# Substitutions in an antibody Fv against a RidA family protein

An aspartate on one of the target's helices was the most distinctive residue of this site, its carboxylate surrounded by serine hydroxyls from the antibody. The target was a RidA family protein from Microbacterium sp. KSW4-10, and the binder was an Fv with a heavy chain (HC) and a light chain (LC). All structures and effects described here came from computation, not from experiment.

Target sequence: MERTPVNPVAWSQQMGFHQGEVVSGQERTLYISGQTAMSRDGRPEHEGDLAAQLALATDNLEAVLSEAGMTLANLIRLNVYTTDVDALFPHYGVLAGRLGAAGVAPTTTMLGVARLAIPGQMVELEGTAVA

Starting design: VH: DVQLQESGPSLVKPSQTLSLTCSVTGDSITSDLWSWIRKFPGNRLEYMGYVSSSGRTYYNPSLKSRISITRDTSKNQYYLDLNSVTTEDTATYYCANSPYGYWGQGTLVTVSA VL: DIVLTQSPATLSVTPGNSVSLSCRASQSVDKNLHWYQQKSHESPRLLIKFTSQSLSGIPSRFSGSGSGTDFTLSINSVETEDFGMYFCQQLYLLPLTFGGGTKLEIK

Computed backbone of the complex, before any changes:
Amino acid sequence: MERTPVNPVAWSQQMGFHQGEVVSGQERTLYISGQTAMSRDGRPEHEGDLAAQLALATDNLEAVLSEAGMTLANLIRLNVYTTDVDALFPHYGVLAGRLGAAGVAPTTTMLGVARLAIPGQMVELEGTAVA
Amino acid sequence: DVQLQESGPSLVKPSQTLSLTCSVTGDSITSDLWSWIRKFPGNRLEYMGYVSSSGRTYYNPSLKSRISITRDTSKNQYYLDLNSVTTEDTATYYCANSPYGYWGQGTLVTVSA
Amino acid sequence: DIVLTQSPATLSVTPGNSVSLSCRASQSVDKNLHWYQQKSHESPRLLIKFTSQSLSGIPSRFSGSGSGTDFTLSINSVETEDFGMYFCQQLYLLPLTFGGGTKLEIK
Repeated sequence: MERTPVNPVAWSQQMGFHQGEVVSGQERTLYISGQTAMSRDGRPEHEGDLAAQLALATDNLEAVLSEAGMTLANLIRLNVYTTDVDALFPHYGVLAGRLGAAGVAPTTTMLGVARLAIPGQMVELEGTAVA
Repeated sequence: DVQLQESGPSLVKPSQTLSLTCSVTGDSITSDLWSWIRKFPGNRLEYMGYVSSSGRTYYNPSLKSRISITRDTSKNQYYLDLNSVTTEDTATYYCANSPYGYWGQGTLVTVSA
Repeated sequence: DIVLTQSPATLSVTPGNSVSLSCRASQSVDKNLHWYQQKSHESPRLLIKFTSQSLSGIPSRFSGSGSGTDFTLSINSVETEDFGMYFCQQLYLLPLTFGGGTKLEIK
């Protein structure tokens, strides 16, 4: 498998993502459902605490990867949905630190949304991984 | 600066449970991943597993039925339990932080009758 | 599991000379390979992360190169403090795995 970053401009790399990425010769593709701050038993956690929600959502994303024998380094695509982009940015280091520690810069989109499906959840992470 | 220190018994009898503590200072165990790694005689290193910032765990499949990693966030400690040990579990046990730039000093555990 | 094969198992060198240590992976690990030094009675010390990235506090004589399956740690002008064990580790797929090590010793 080969991954080739595609950056016609450079500015996104200092923000921790590539403009695009060509993937060829992968054997497995993992599509990851949106991850929110849900406990192991399916209970919403950390209402009103966006930093704690992002930390748990990141752990849940990594748990899906781990179950497939993958790591955060296998991410090629990341979508970040939040109910309040301005409130999320001061806490984004929670996720960005984990991605940096894994040496990965997935193609990334962050969007503000009117609400998430589960009441009280303020951030949701959706990813695609390859190996 | 993050510091990790292993503690626990240096001698365990076969069939018993090996239990170790990692005490962490300089950072909260509610951030990053916190791992156990062991080094066998003859310099072979084995990654055993981790506990995540939210308390989720990963275990090496080679140890899955015998290993448990837990934590106590109020003490800033995380723990290794390895059940049903044999002499093949004799090793130096390390705790470590992602991206593995911080390691404890290691503790030798001998499994002997 | 990804097997990392380090060669040579032992490398004897006169201080002042340069050396290269090899780590070969059984399948691609992209650039997700770290190098560690372990001296007697010490814990492992991270030397190089992600194949070639340097770290604060590590002498510049240590450098790394490679990608995919073939990786090299280079030590330019070996010093007496550099003798000890060197390990590679892949952080790409679970379980994480280590190489068998290369012992660097004085000739």

Residues were numbered sequentially along each chain, without an antibody numbering scheme. Each trial was made from, and compared with, the best design up to that point, called the template.

At the start, HC CDR-H2 lay against the helix carrying target Asp59, Asn60 and Ser66. LC CDR-L3 followed the target loop from Gly69 to Thr71 and reached Ala73 and Asn74, while CDR-L1 and CDR-L2 met target Ala102 and Gly103.

## Trial 1: LC Leu91Ile

LC Leu91, in CDR-L3, only grazed target Thr71 and Ala73. It was replaced by its isomer, isoleucine. Predicted engagement of the target by the Leu91Ile variant waned sharply, and the template was kept.

The variant could not be placed on the target with confidence, and such faint contacts did not explain so large an effect. Isoleucine branches next to the backbone, so it may have disturbed the shape of the loop.

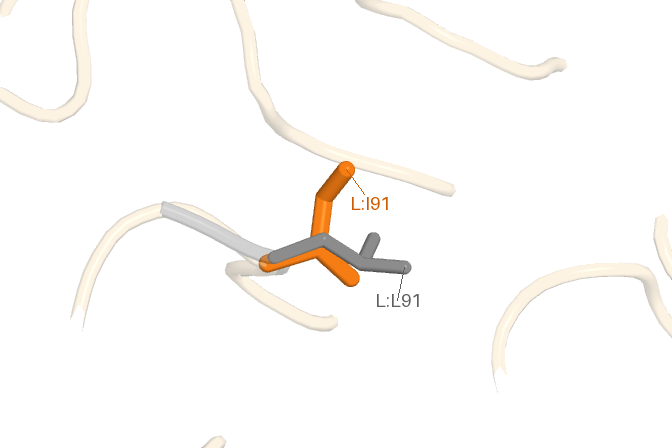
LC Leu91Ile, with the old side chain in gray and the new one in orange; target residues, blue in these close-ups, were too distant to be drawn here. Here and below, any dashes link polar atoms that lie close in one sampled model; the text counts only contacts that most of the models share.

## Trial 2: HC Ser53Asp and LC Asn32Leu

HC Ser53, in CDR-H2, hydrogen-bonded to target Asp59, and LC Asn32, in CDR-L1, to the backbone of target Ala102. With Ser53Asp and Asn32Leu introduced, the predicted affinity of the binder fell steeply. Neither was carried forward.

No reliable complex emerged. The new aspartate would have put a negative charge near target Asp59, and a leucine side chain cannot form hydrogen bonds. Either could have been responsible.

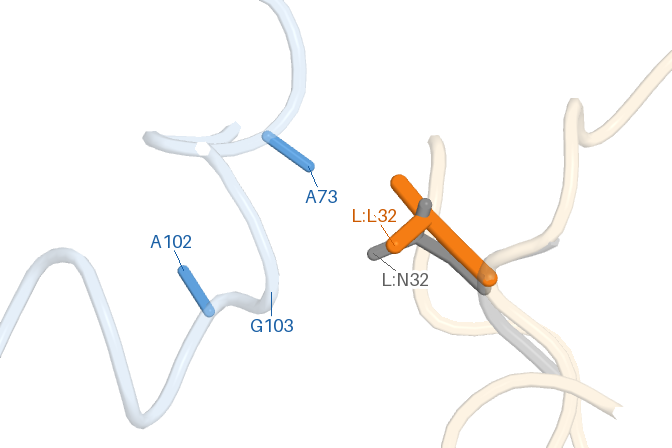
LC Asn32Leu, shown with target Ala73, Ala102 and Gly103.

## Trial 3: HC Ser54His

HC Ser54, in CDR-H2, rested against target Asp59 and hydrogen-bonded to it through both backbone and side chain. The computed call on Ser54His was no real difference, so the template stayed.

The histidine packed against target Ala55 and Leu56 instead, and neighbouring HC Ser53 also lost its bond to Asp59. New packing by the ring apparently offset the lost polar contacts.

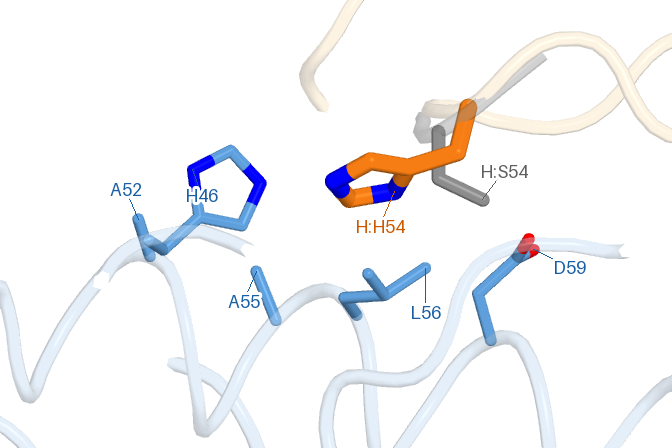
HC Ser54His, shown with target His46, Ala52, Ala55, Leu56 and Asp59.

## Trial 4: LC Leu96Ile

LC Leu96, late in CDR-L3, made only marginal contact with target Thr71. With Leu96Ile in place, modelled binding fell a long way, and the substitution was discarded.

The binding position became uncertain, which the original contact could not account for. As at position 91, a branch near the backbone may have fitted poorly within the antibody itself.

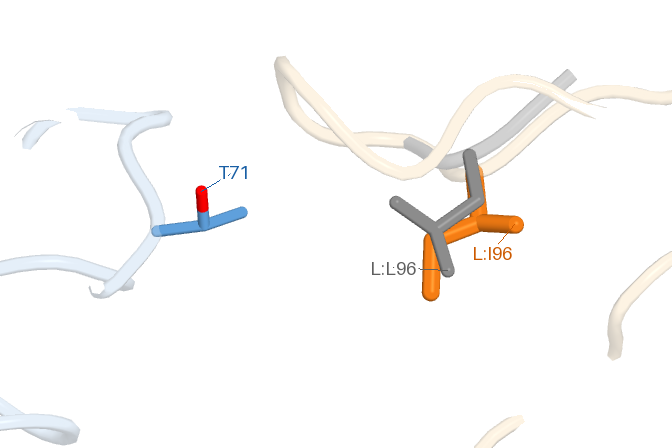
LC Leu96Ile, shown with target Thr71.

## Trial 5: LC Tyr92Pro

LC Tyr92, in CDR-L3, hydrogen-bonded to target Thr71 through its backbone, lay against Ala73 and Asn74, and also hydrogen-bonded to Asn74. Engagement by the Tyr92Pro variant was predicted to wane greatly, leaving the template unchanged.

No dependable arrangement of the complex was found. Proline lacks an amide hydrogen and restricts the main chain, so it probably interfered with the backbone contact to Thr71, besides removing the ring.

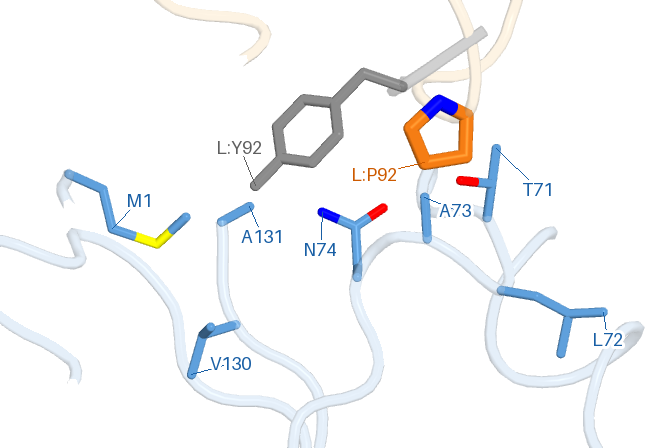
LC Tyr92Pro laid onto the template's pose, with target Met1, Thr71, Leu72, Ala73, Asn74, Val130 and Ala131.

## Trial 6: HC Tyr50Thr and HC Gly55Asp

Both positions lay in CDR-H2. HC Tyr50 hydrogen-bonded to target Ser66, whereas HC Gly55 had no consistent target contact. With Tyr50Thr and Gly55Asp introduced, computed affinity fell, and the template was retained.

Neither new residue made lasting contact with the target. Threonine was probably too short to reach Ser66, but replacing glycine could also have strained the loop or added an unwelcome charge near an acidic helix. The trial did not separate these effects.

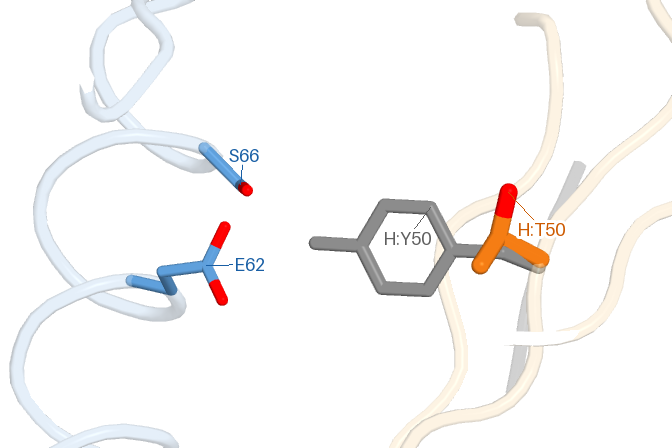
HC Tyr50Thr, shown with target Glu62 and Ser66.

## Trial 7: LC Leu94Phe

LC Leu94, in CDR-L3, nestled against target Ser66, Gly69, Met70 and Thr71, and its main chain hydrogen-bonded to that of Gly69. For Leu94Phe the predicted call was much worse, so leucine stayed.

The model no longer settled on a trustworthy complex. Phenylalanine is also hydrophobic, but its larger, rigid ring may have pushed the loops apart where their backbones needed to meet.

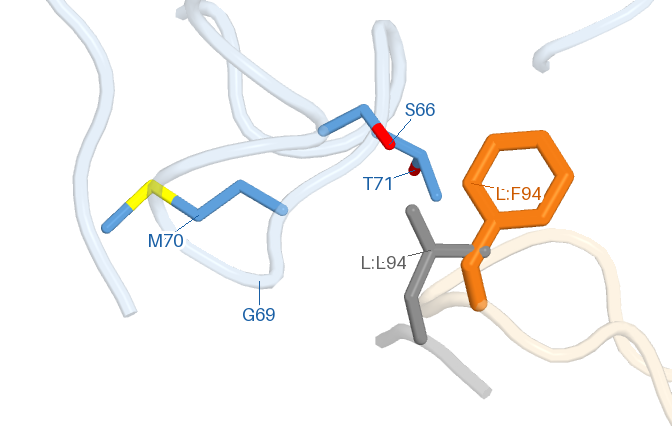
LC Leu94Phe, shown with target Ser66, Gly69, Met70 and Thr71.

## Trial 8: LC Phe50Val and LC Tyr92Gln

LC Phe50, in CDR-L2, covered target Ala102 and Gly103, while LC Tyr92 met target Thr71, Ala73 and Asn74. With Phe50Val and Tyr92Gln in place, predicted binding dropped heavily. Both were set aside.

The variant had no convincing placement. Valine may have covered too little of the flat alanine and glycine surface, and polar glutamine may have packed poorly on Ala73. The loss could not be assigned to either alone.

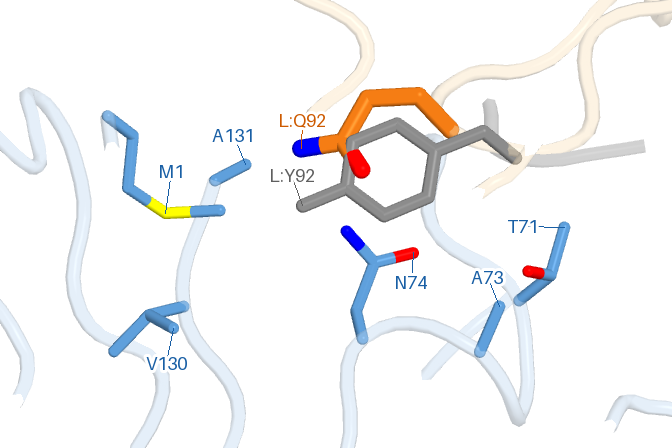
LC Tyr92Gln, shown with target Met1, Thr71, Ala73, Asn74, Val130 and Ala131.

## Trial 9: HC Ser53Tyr

HC Ser53, the serine hydrogen-bonded to target Asp59, was now changed on its own. Modelled engagement by the Ser53Tyr variant intensified, and it became the new template.

The tyrosine gave up the bond to Asp59 and packed against target Arg98, on another helix. Aromatic rings suit both the aliphatic stem and the flat charged tip of arginine. The added surface likely outweighed the lost bond, especially as other serines remained beside Asp59.

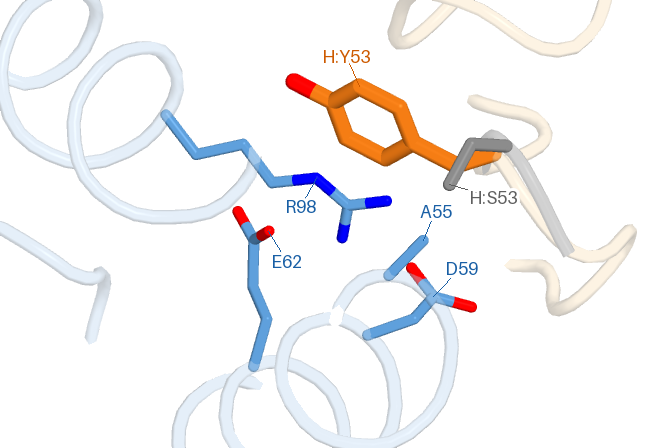
HC Ser53Tyr, shown with target Ala55, Asp59, Glu62 and Arg98.

## Trial 10: HC Arg56His and LC Asn32Gln

HC Arg56, in CDR-H2, hydrogen-bonded to target Asn60 but pressed against target Arg40, bringing like charges together. LC Asn32 bonded to the backbone of target Ala102. With Arg56His and Asn32Gln introduced, predicted affinity rose, and both joined the template.

The histidine kept the bond to Asn60 and packed on target Arg40, Asp59 and Ala63. Being mostly neutral, it presumably eased the repulsion. The longer glutamine touched target Ala73 and bonded to the backbone of Gly103. Elsewhere, the backbone of LC Leu91 gained a hydrogen bond to target Thr71. The improvement belonged to the pair, since neither was tested alone.

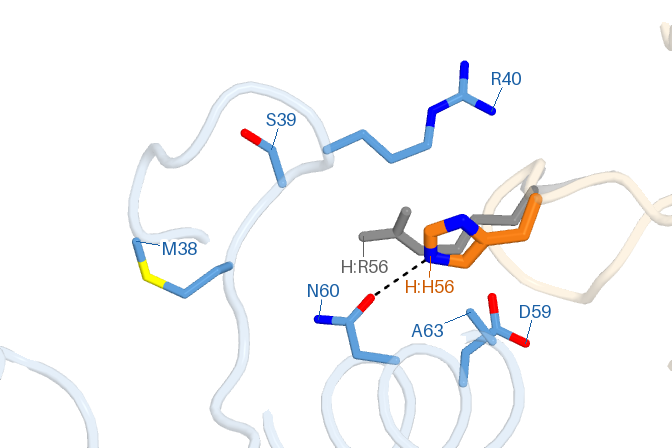
HC Arg56His, shown with target Met38, Ser39, Arg40, Asp59, Asn60 and Ala63.

## Trial 11: LC Leu91Ser

LC Leu91 now contacted target Thr71 through a backbone hydrogen bond. The computed call on Leu91Ser was better, and serine was carried forward.

The bond to Thr71 survived, and HC Tyr100, in CDR-H3, gained a hydrogen bond to the backbone of target Ala101. The benefit therefore seemed indirect: a small, unbranched side chain may have let neighbouring loops settle against the target. That reading also fitted the earlier result with isoleucine.

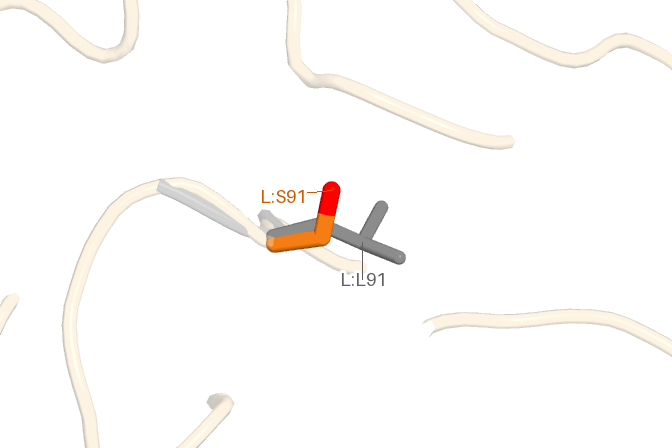
LC Leu91Ser, with no target residue near enough to be drawn.

## Trial 12: LC Tyr92Leu

In this template, LC Tyr92 packed on target Met1, Ala73 and Asn74 and hydrogen-bonded to Thr71 and Asn74. With Tyr92Leu in place, predicted binding stayed about level, and tyrosine was kept.

Leucine preserved the backbone bond to Thr71 and the packing on Ala73 but lost the contacts with Met1 and Asn74. Alongside the proline and glutamine trials, this suggested that an ordinary backbone and nonpolar cover for Ala73 mattered more than the ring or its hydroxyl.

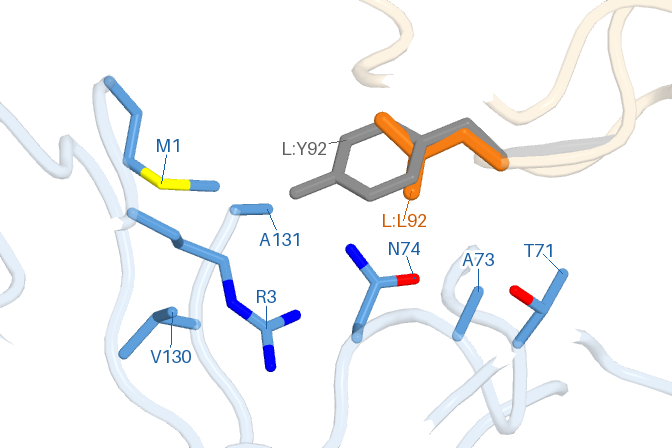
LC Tyr92Leu, shown with target Met1, Arg3, Thr71, Ala73, Asn74, Val130 and Ala131.

## Trial 13: HC Tyr53Phe

By now HC Tyr53 lay against target Asp59 and Arg98 and hydrogen-bonded to Arg98. Predicted engagement by the Tyr53Phe variant persisted essentially unchanged, so the template stood.

The phenylalanine packed on target Ala55 and Asp59, leaving Arg98. HC Tyr50 gained packing on target Ser66, while HC Ser54 lost its backbone bond to Asp59. The advantage over serine thus probably came from aromatic packing in general, with no strict need for Arg98.

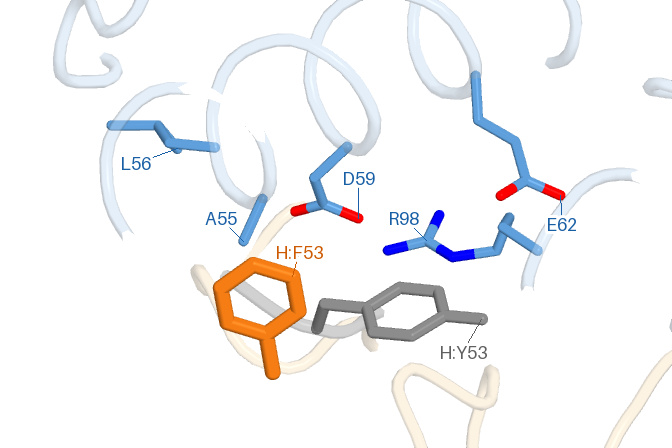
HC Tyr53Phe, shown with target Ala55, Leu56, Asp59, Glu62 and Arg98.

## Trial 14: LC Ser91Gly and LC Leu94Gly

The backbone of LC Ser91 bonded to target Thr71. LC Leu94 packed on target Ser66, Gly69 and Thr71 and shared a main-chain bond with Gly69. With Ser91Gly and Leu94Gly introduced, modelled affinity fell markedly, and neither was adopted.

The complex could not be modelled with confidence. Glycine can still form backbone bonds, but the leucine's packing was gone and CDR-L3 may have become too flexible. The share of each substitution remained unknown.

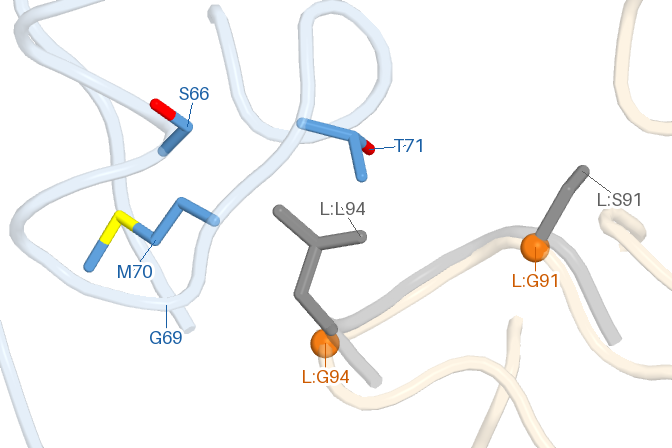
LC Leu94Gly and Ser91Gly laid onto the template's pose, with target Ser66, Gly69, Met70 and Thr71.

## The resulting design

The best design overall came from trial 11 and carried HC Ser53Tyr, HC Arg56His, LC Asn32Gln and LC Leu91Ser. It was predicted to bind far better than the start, with a confidently modelled interface. In this model, LC Gln32 bonded to the backbone of target Ala102 instead of Gly103.

Final sequence: VH: DVQLQESGPSLVKPSQTLSLTCSVTGDSITSDLWSWIRKFPGNRLEYMGYVSYSGHTYYNPSLKSRISITRDTSKNQYYLDLNSVTTEDTATYYCANSPYGYWGQGTLVTVSA VL: DIVLTQSPATLSVTPGNSVSLSCRASQSVDKQLHWYQQKSHESPRLLIKFTSQSLSGIPSRFSGSGSGTDFTLSINSVETEDFGMYFCQQSYLLPLTFGGGTKLEIK

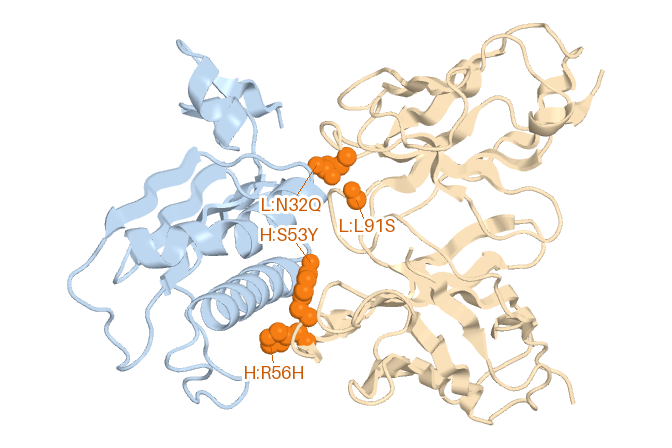
The whole final complex, with the target in pale blue, the binder in pale orange and the side chains that differed from the start as orange spheres.

## What this target wanted from a binder

Around target Asp59, the predictions favored hydrogen-bonding serines at HC 52 and 54, although histidine was tolerated at 54, and an aromatic ring at HC 53. The preferred design also had histidine at HC 56, bonding to target Asn60 without a full positive charge beside Arg40. HC Tyr50 was retained near target Ser66.

Along target Gly69 to Asn74, they favored a CDR-L3 that kept its backbone hydrogen bonds. That meant small serine at LC 91, tyrosine or leucine at LC 92, and leucine at LC 94 and 96, with LC Leu93 resting on target Met70. Target Ala101 to Gly103 was met by the ring of LC Phe50 and by hydrogen bonds from LC Gln32 and HC Tyr100.

The clearest things to avoid, by these predictions, were isoleucine at LC 91 or 96, proline at LC 92 and phenylalanine at LC 94. Paired substitutions gave less specific warnings against added negative charge in CDR-H2, leucine at LC 32, shrinking position 50 of either chain, and glycines in CDR-L3.